# Fitting a nanobody to a YokE-like PH domain

The starting design is a nanobody (VHH) that lays its three binding loops across the strands of a YokE-like PH domain-containing protein from Staphylococcus. However believable they seem, the structures and binding effects described here are computed, not measured.

Target sequence: MILDKINPNDLFPTEQIESSVLGKMAYPMNGEIKIFEAAYVATNERLILNVDMAGEFYYRNIGYNEIQNVKLTEEALDITFEIGTFTLKDFNYEEAEQFVDYIQNK

Starting nanobody: QLQLVESGGGLVQAGGSLRLSCTASGSAYTMGWFRQGPGKEREFVAYILVPFGITYYADSVKGRFTISRDNAKNTLYLQMNSLKSEDTAVYYCAAENIINDELETVWGKGTRVTVSS

Backbone model:
Amino acid sequence: MILDKINPNDLFPTEQIESSVLGKMAYPMNGEIKIFEAAYVATNERLILNVDMAGEFYYRNIGYNEIQNVKLTEEALDITFEIGTFTLKDFNYEEAEQFVDYIQNK
Amino acid sequence: QLQLVESGGGLVQAGGSLRLSCTASGSAYTMGWFRQGPGKEREFVAYILVPFGITYYADSVKGRFTISRDNAKNTLYLQMNSLKSEDTAVYYCAAENIINDELETVWGKGTRVTVSS
């Protein structure tokens, strides 16, 4: 699964995954909307955004101080940074609630 | 309202290099370069997916063109090396977003690149 693709060597020695939410992320590509498996992963140090693009796994580290807003609805979990708002869909709502609670206490 | 302004086009000899710039007034999920040659349909050149920085290239430009983005300046670049006459086209910057589950695409005005033999 996408969460198993986090390289342990990329985590600090004391870093632990505290919350995560799996879902789908849509990207516009050449006039079409493509859907990829994605996850928001919160550690005690940072937020990690993960995406699986046809078996190629990408991630981006985001400092908690870079998050401008987090919005959860029944249908979408949005995180806003300086470069835009990114949307996760098709997630487990209870996991998303726990994730938002964790992020908002950092 | 998102606006895109291209620059950097011009006349260059075959084998030469040119760098195009596109300054955006806002953010987008996907930004890219397209081109339209004389008598041809507009075609894909390169994409970059934000925030991951993942890039895709048309086969005709792989190894010669490099797309990049300066997030601080909100500027997209296309470095074009080893230019060929076939690269002659108007180059368009594009930004694609998903608004209310629908695709929205914004185009720049275009910048002309002419490659002389």

Residues are numbered sequentially along each chain, not by an antibody scheme. In the binder's first loop, Y29 and T30 rest against target P28. The second loop, including binder L49 through F52 and I54, covers a mostly nonpolar surface around target Y27, M53 and F86. In the third, binder E96 hydrogen-bonds to the backbone of target N30 and G31, while binder I98 and D101 meet target I33 and K89, respectively.

Each trial makes an edit to the parent, meaning the best binder so far.

## The first loop and target P28

Problem: Binder T30 rests on target P28 and hydrogen-bonds to its backbone. What does T30I do?

Solution: The edit is predicted to destabilize the complex, so the parent stays. Isoleucine still touches target P28 but has no hydroxyl for the hydrogen bond, which probably accounts for part of the cost. Binder Y29 also loses its bond to target T87, and binder Y47 its packing against target M29 and N30.

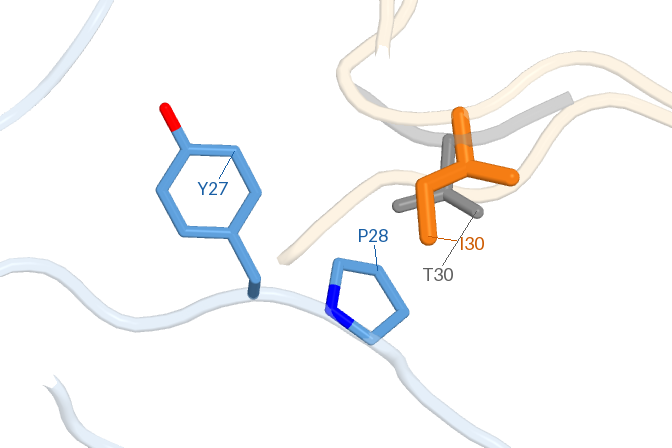
T30I beside target Y27 and P28, with the old side chain gray, the new one orange and target residues blue. Dashes in these pictures mark polar contacts in a single prediction; the description keeps to bonds found in a majority of the models.

Problem: Binder Y29 lies against target Y27 and P28 and hydrogen-bonds to target T87. How does Y29R fare?

Solution: Y29R is predicted to stabilize the complex and enters the parent. Arginine keeps both packing partners, reaches target F86 and bonds to the backbone of target A26 instead of to T87. Binder F52 also gains target M25. A long stem with a polar tip may help by combining packing with hydrogen bonding.

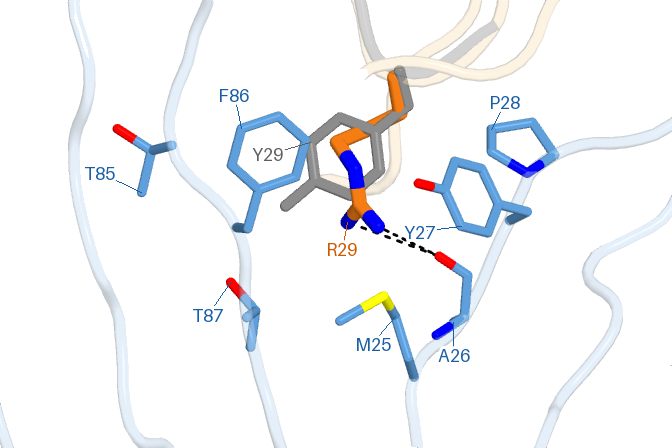
Y29R with target A26, Y27, P28, F86 and T87.

## The nonpolar patch and its borders

Problem: Binder F52 nestles among target M25, Y27, L49, N50, V51, Y58, Y59 and R60. What follows from F52E?

Solution: A large destabilization is predicted, and phenylalanine stays. The binder can no longer be placed reliably, so its new contacts are unknown. Glutamate probably cannot replace a ring in such nonpolar surroundings, even with target R60 nearby.

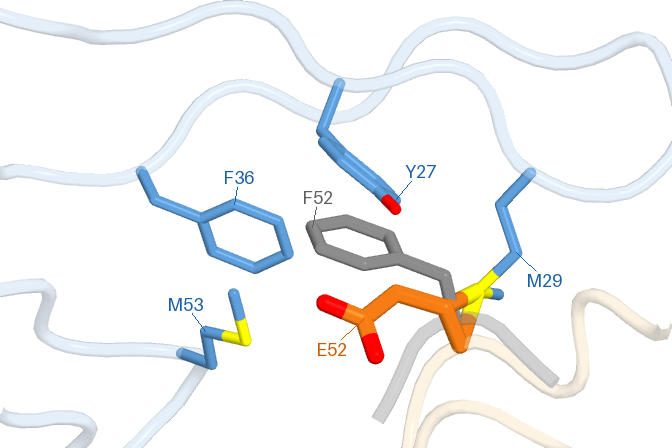
F52E with the old binder laid onto the new pose, near target Y27, M29, F36 and M53.

Problem: Binder D101 forms a salt bridge with target K89. What is the effect of D101F?

Solution: This edit is predicted to destabilize the complex severely and is dropped. No dependable binding arrangement emerges. Phenylalanine cannot form a salt bridge, so the lost charge pairing is a plausible cause, though the bulky ring might also disturb the loop.

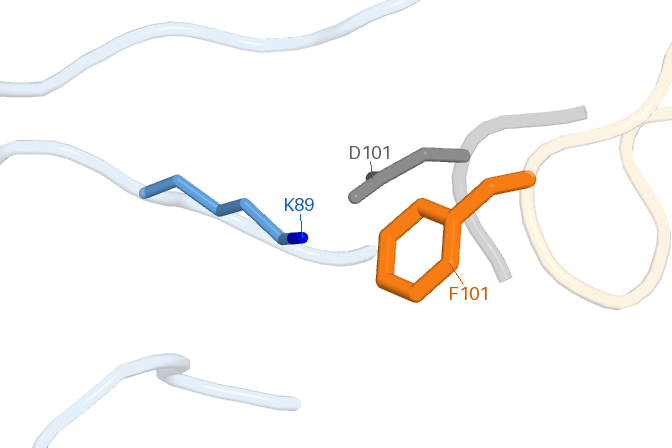
D101F next to target K89.

Problem: Binder R29 contacts target Y27, P28 and F86 and bonds to the backbone of target A26. How does R29V compare?

Solution: Valine is predicted to destabilize the complex, leaving arginine in the parent. It retains only target Y27 and P28, apparently being too short to reach F86, and its side chain cannot hydrogen-bond. Meanwhile, binder F52 trades target Y58 for F86.

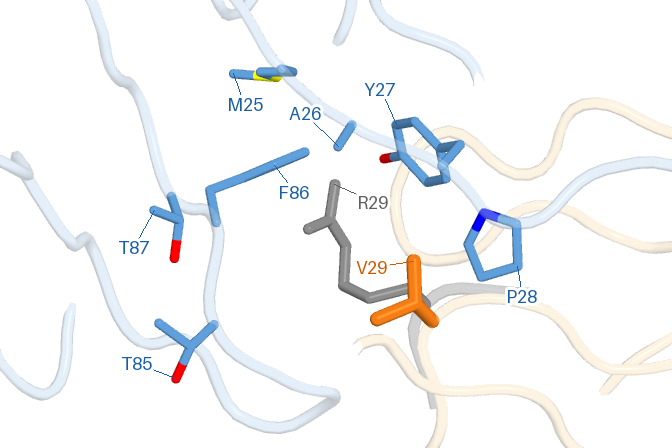
R29V among target A26, Y27, P28 and F86.

Problem: Binder I54 leans on target M53 and Y58. What happens with I54W?

Solution: The prediction is a less stable complex, so isoleucine remains. Tryptophan keeps both partners and adds target M29, but binder Y56 loses its own contact with that methionine. The larger ring may simply displace a useful neighbor.

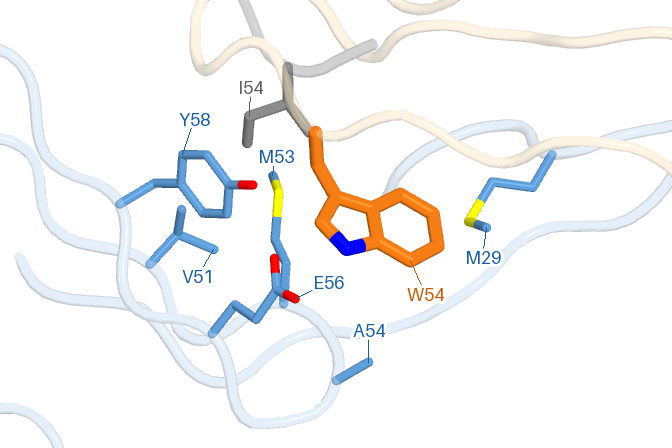
I54W with target M29, M53 and Y58.

Problem: Binder N97 only grazes target P28. What does N97F bring?

Solution: It is predicted to destabilize the complex and is set aside. The ring makes equally little contact, while binder R29 picks up target M25 and loses its bond to the backbone of target A26. Any cost is probably indirect, perhaps arising through loop shape.

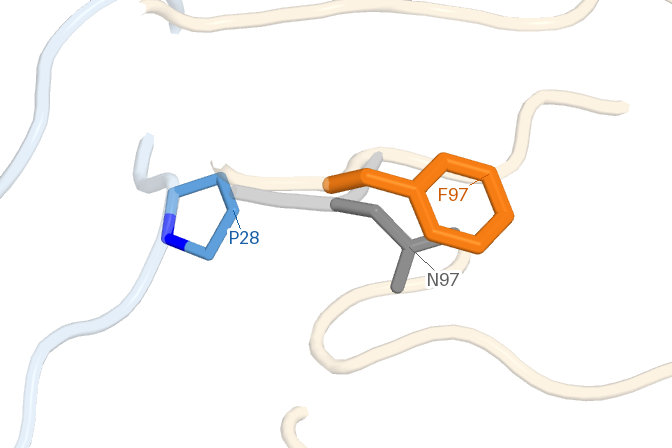
N97F near target P28.

## The second loop beside target Y27 and F86

Problem: Binder V50 touches target F86, and its backbone hydrogen-bonds to target Y27. How does the complex respond to V50W?

Solution: Destabilization is predicted, and the parent keeps valine. Tryptophan preserves both interactions and adds target I83 and G84, so the contacts do not explain the result. Touching more of the target need not mean fitting it better.

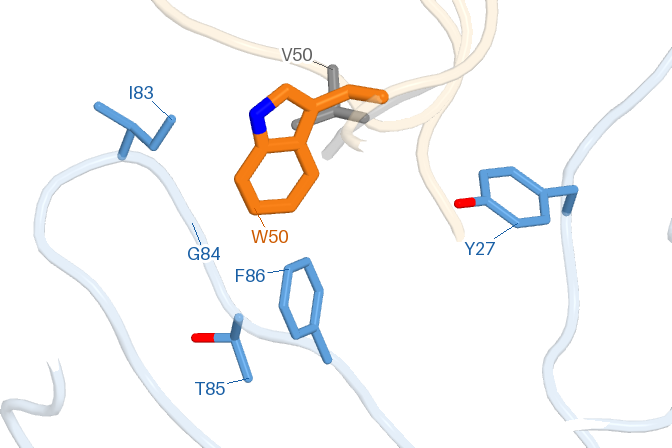
V50W beside target Y27, I83, G84 and F86.

Problem: Binder P51 sits against target R60, I83 and F86, with its backbone bonded to that arginine. What does P51L do?

Solution: P51L is predicted to stabilize the complex, making the parent Y29R+P51L. Leucine settles among target M25, Y27, L49, F81 and F86, and its backbone bonds to target Y27 as well as R60. It likely fills a hydrophobic pocket beyond proline's reach, and unlike proline it has a backbone NH to donate.

The neighbors adjust too. The backbone of binder R29 gains a bond to target Y27, and binder E96 gains one to the backbone of target N30. Binder F52 exchanges target M25 and N50 for M53.

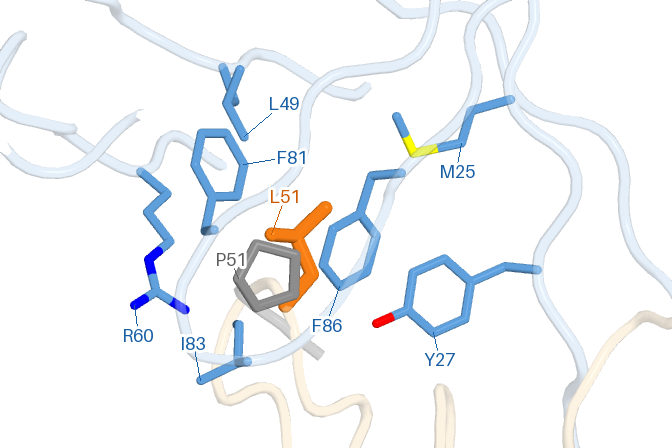
P51L among target M25, Y27, L49, R60, F81 and F86.

## Across the second and third loops

Problem: Binder N100 has no lasting contact with the target. What comes of N100G?

Solution: Predicted stability is essentially unchanged, and the parent is retained. Glycine finds no steady partner either, suggesting that this side chain matters little to the interface.

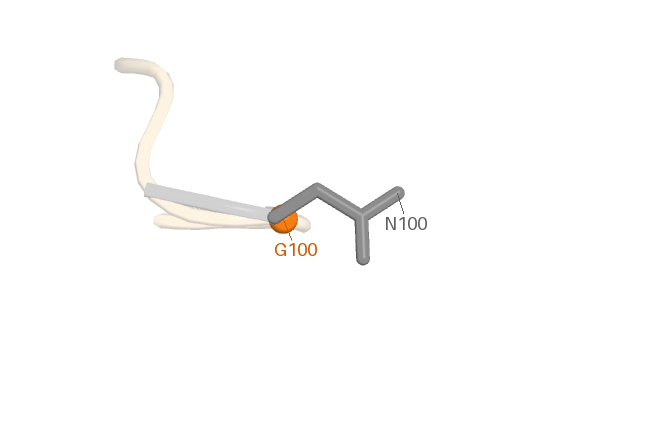
N100G, with no target residue close enough to draw.

Problem: Binder I54 lies against target M53 and Y58. How does I54E fare?

Solution: Glutamate is predicted to destabilize the complex and is not kept. It touches and hydrogen-bonds to target Y58 but loses M53. Together with I54W, this suggests that a medium-sized nonpolar side chain suits the site.

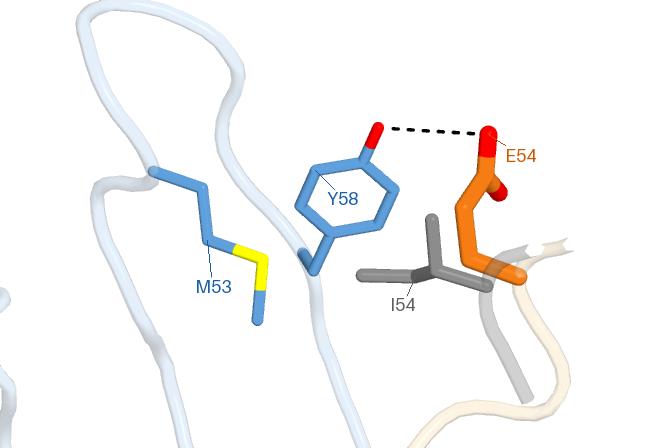
I54E beside target M53 and Y58.

Problem: Binder L49 meets target Y27, M29 and M53. What is the effect of L49F?

Solution: The complex is predicted to be destabilized, so leucine stays. Phenylalanine meets the same residues, and the contacts offer no explanation. A flat, rigid ring may fit the space less well than a branched chain.

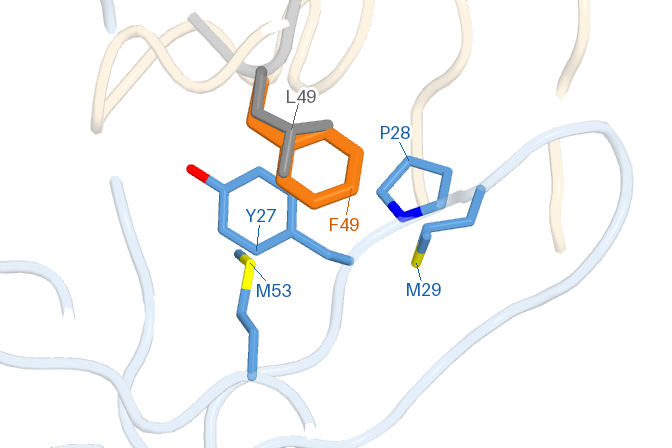
L49F with target Y27, M29 and M53.

Problem: Binder I98 is tucked against target A26, Y27, P28 and I33. What follows from I98R?

Solution: The edit is predicted to destabilize the complex greatly and is discarded. Of those partners, arginine keeps only target I33, and it brings a positive charge close to target K89. Binder T30 also stops packing against target P28. Lost nonpolar contact and charge repulsion probably both contribute.

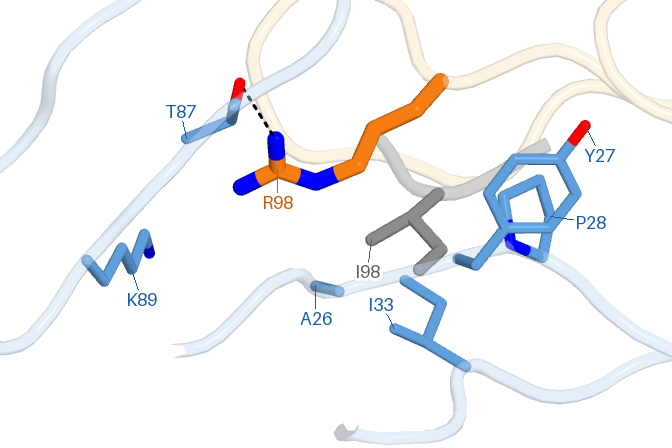
I98R among target A26, Y27, P28, I33 and K89.

Problem: Binder N97 has only a glancing contact with target P28. How does N97Y turn out?

Solution: Tyrosine is predicted to destabilize the complex, and asparagine remains. The ring hardly engages the target, although binder L103 gains target E32. These contacts leave the result unexplained, but the similar outcome of N97F suggests that the loop accommodates aromatic rings poorly here.

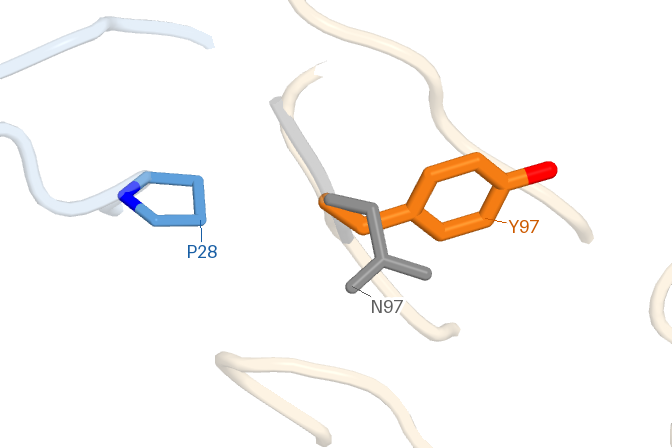
N97Y near target P28.

Problem: Binder L49 is flanked by target Y27, M29 and M53. What happens with L49R?

Solution: Strong destabilization is predicted, so the parent stands. The modelled placement is too uncertain to reveal new contacts. Burying a charge between a tyrosine and two methionines is likely costly, which would fit a larger penalty than that of L49F.

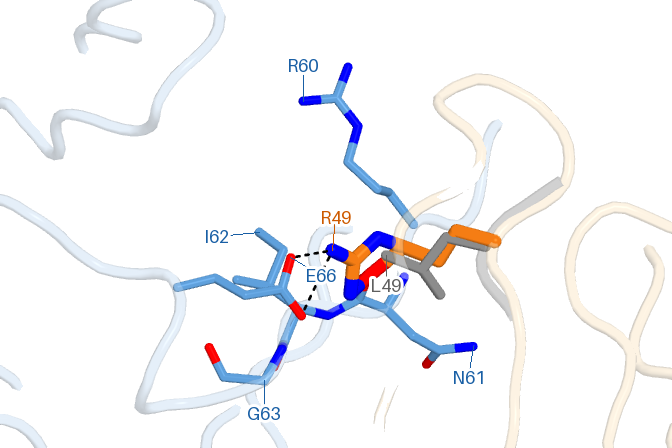
L49R with the old binder laid onto the new pose, near target R60, N61, I62, G63 and E66.

## The first loop along target Y27 and P28

Problem: Binder T30 touches target P28 and bonds to its backbone. What does T30I do in the Y29R+P51L parent?

Solution: Here it is predicted to destabilize the complex sharply, and threonine is kept. Isoleucine contacts target Y27 and P28 without the hydrogen bond. Binder Y47, L49 and I54 lose their packing against target N30, M29 and M53, respectively. Both trials of this edit suggest that the hydroxyl helps seat the wider interface.

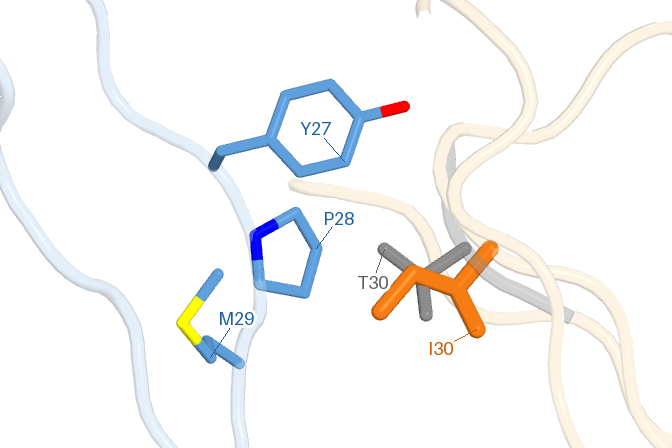
T30I beside target Y27, P28 and M29.

Problem: Binder R29 lies along target Y27, P28 and F86, bonds to the backbone of target A26, and uses its own backbone to bond to target Y27. How does R29Y compare?

Solution: Restoring tyrosine is predicted to stabilize the complex, and the edit is kept. Tyrosine holds the same packing partners and the bond to target Y27, while bonding to the backbone of target T87 in place of A26. Binder L103 loses target P28.

Unlike in the starting design, this tyrosine reaches target F86, which binder L51 also touches. P51L may have shifted how the loops sit, reversing the earlier preference for arginine.

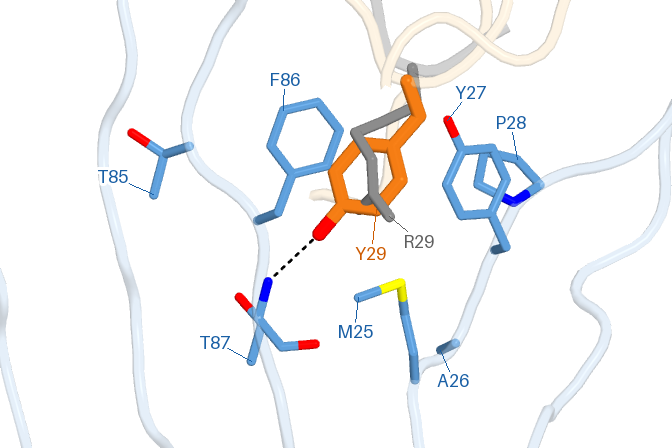
R29Y among target A26, Y27, P28, F86 and T87.

## The whole interface

The best design overall: QLQLVESGGGLVQAGGSLRLSCTASGSAYTMGWFRQGPGKEREFVAYILVLFGITYYADSVKGRFTISRDNAKNTLYLQMNSLKSEDTAVYYCAAENIINDELETVWGKGTRVTVSS

Because the two accepted edits at binder position 29 cancel, this design differs from the start only by P51L. Its complex is predicted to be far more stable, and the interface is modelled with confidence.

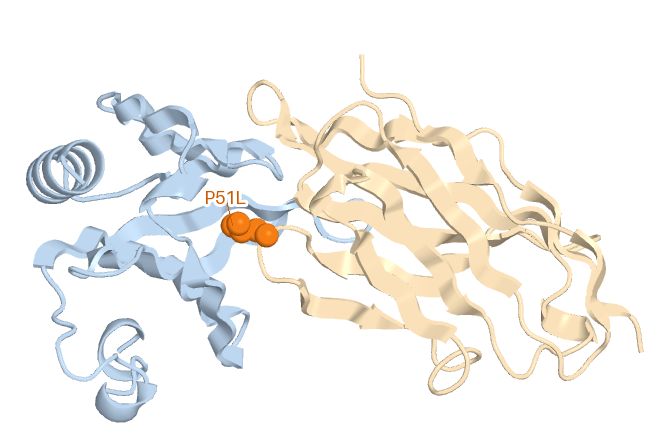
The final complex, with the target pale blue, the binder pale orange and the side chain changed by P51L as orange spheres.

The predictions favor a hydrophobic second loop fitted around target Y27. That means leucine at binder position 51, reaching toward target M25, F81 and F86, with phenylalanine at binder position 52 and modest aliphatic side chains at 49, 50 and 54. Binder I98 supplies similar nonpolar contact from the third loop.

Around this core, they favor a hydroxyl at binder position 30 for the backbone of target P28, and an acid at binder position 101 for target K89. Binder position 29 does best with a side chain that can hydrogen-bond and reach target F86, tyrosine being preferred once binder L51 is present. Binder Y47 and E96 also hold the target loop around N30, though no trial tests them.

The predictions disfavor the charges tried at binder positions 49, 52, 54 and 98, aromatic bulk at 49, 50, 54 and 97, and nonpolar replacements at 30 and 101.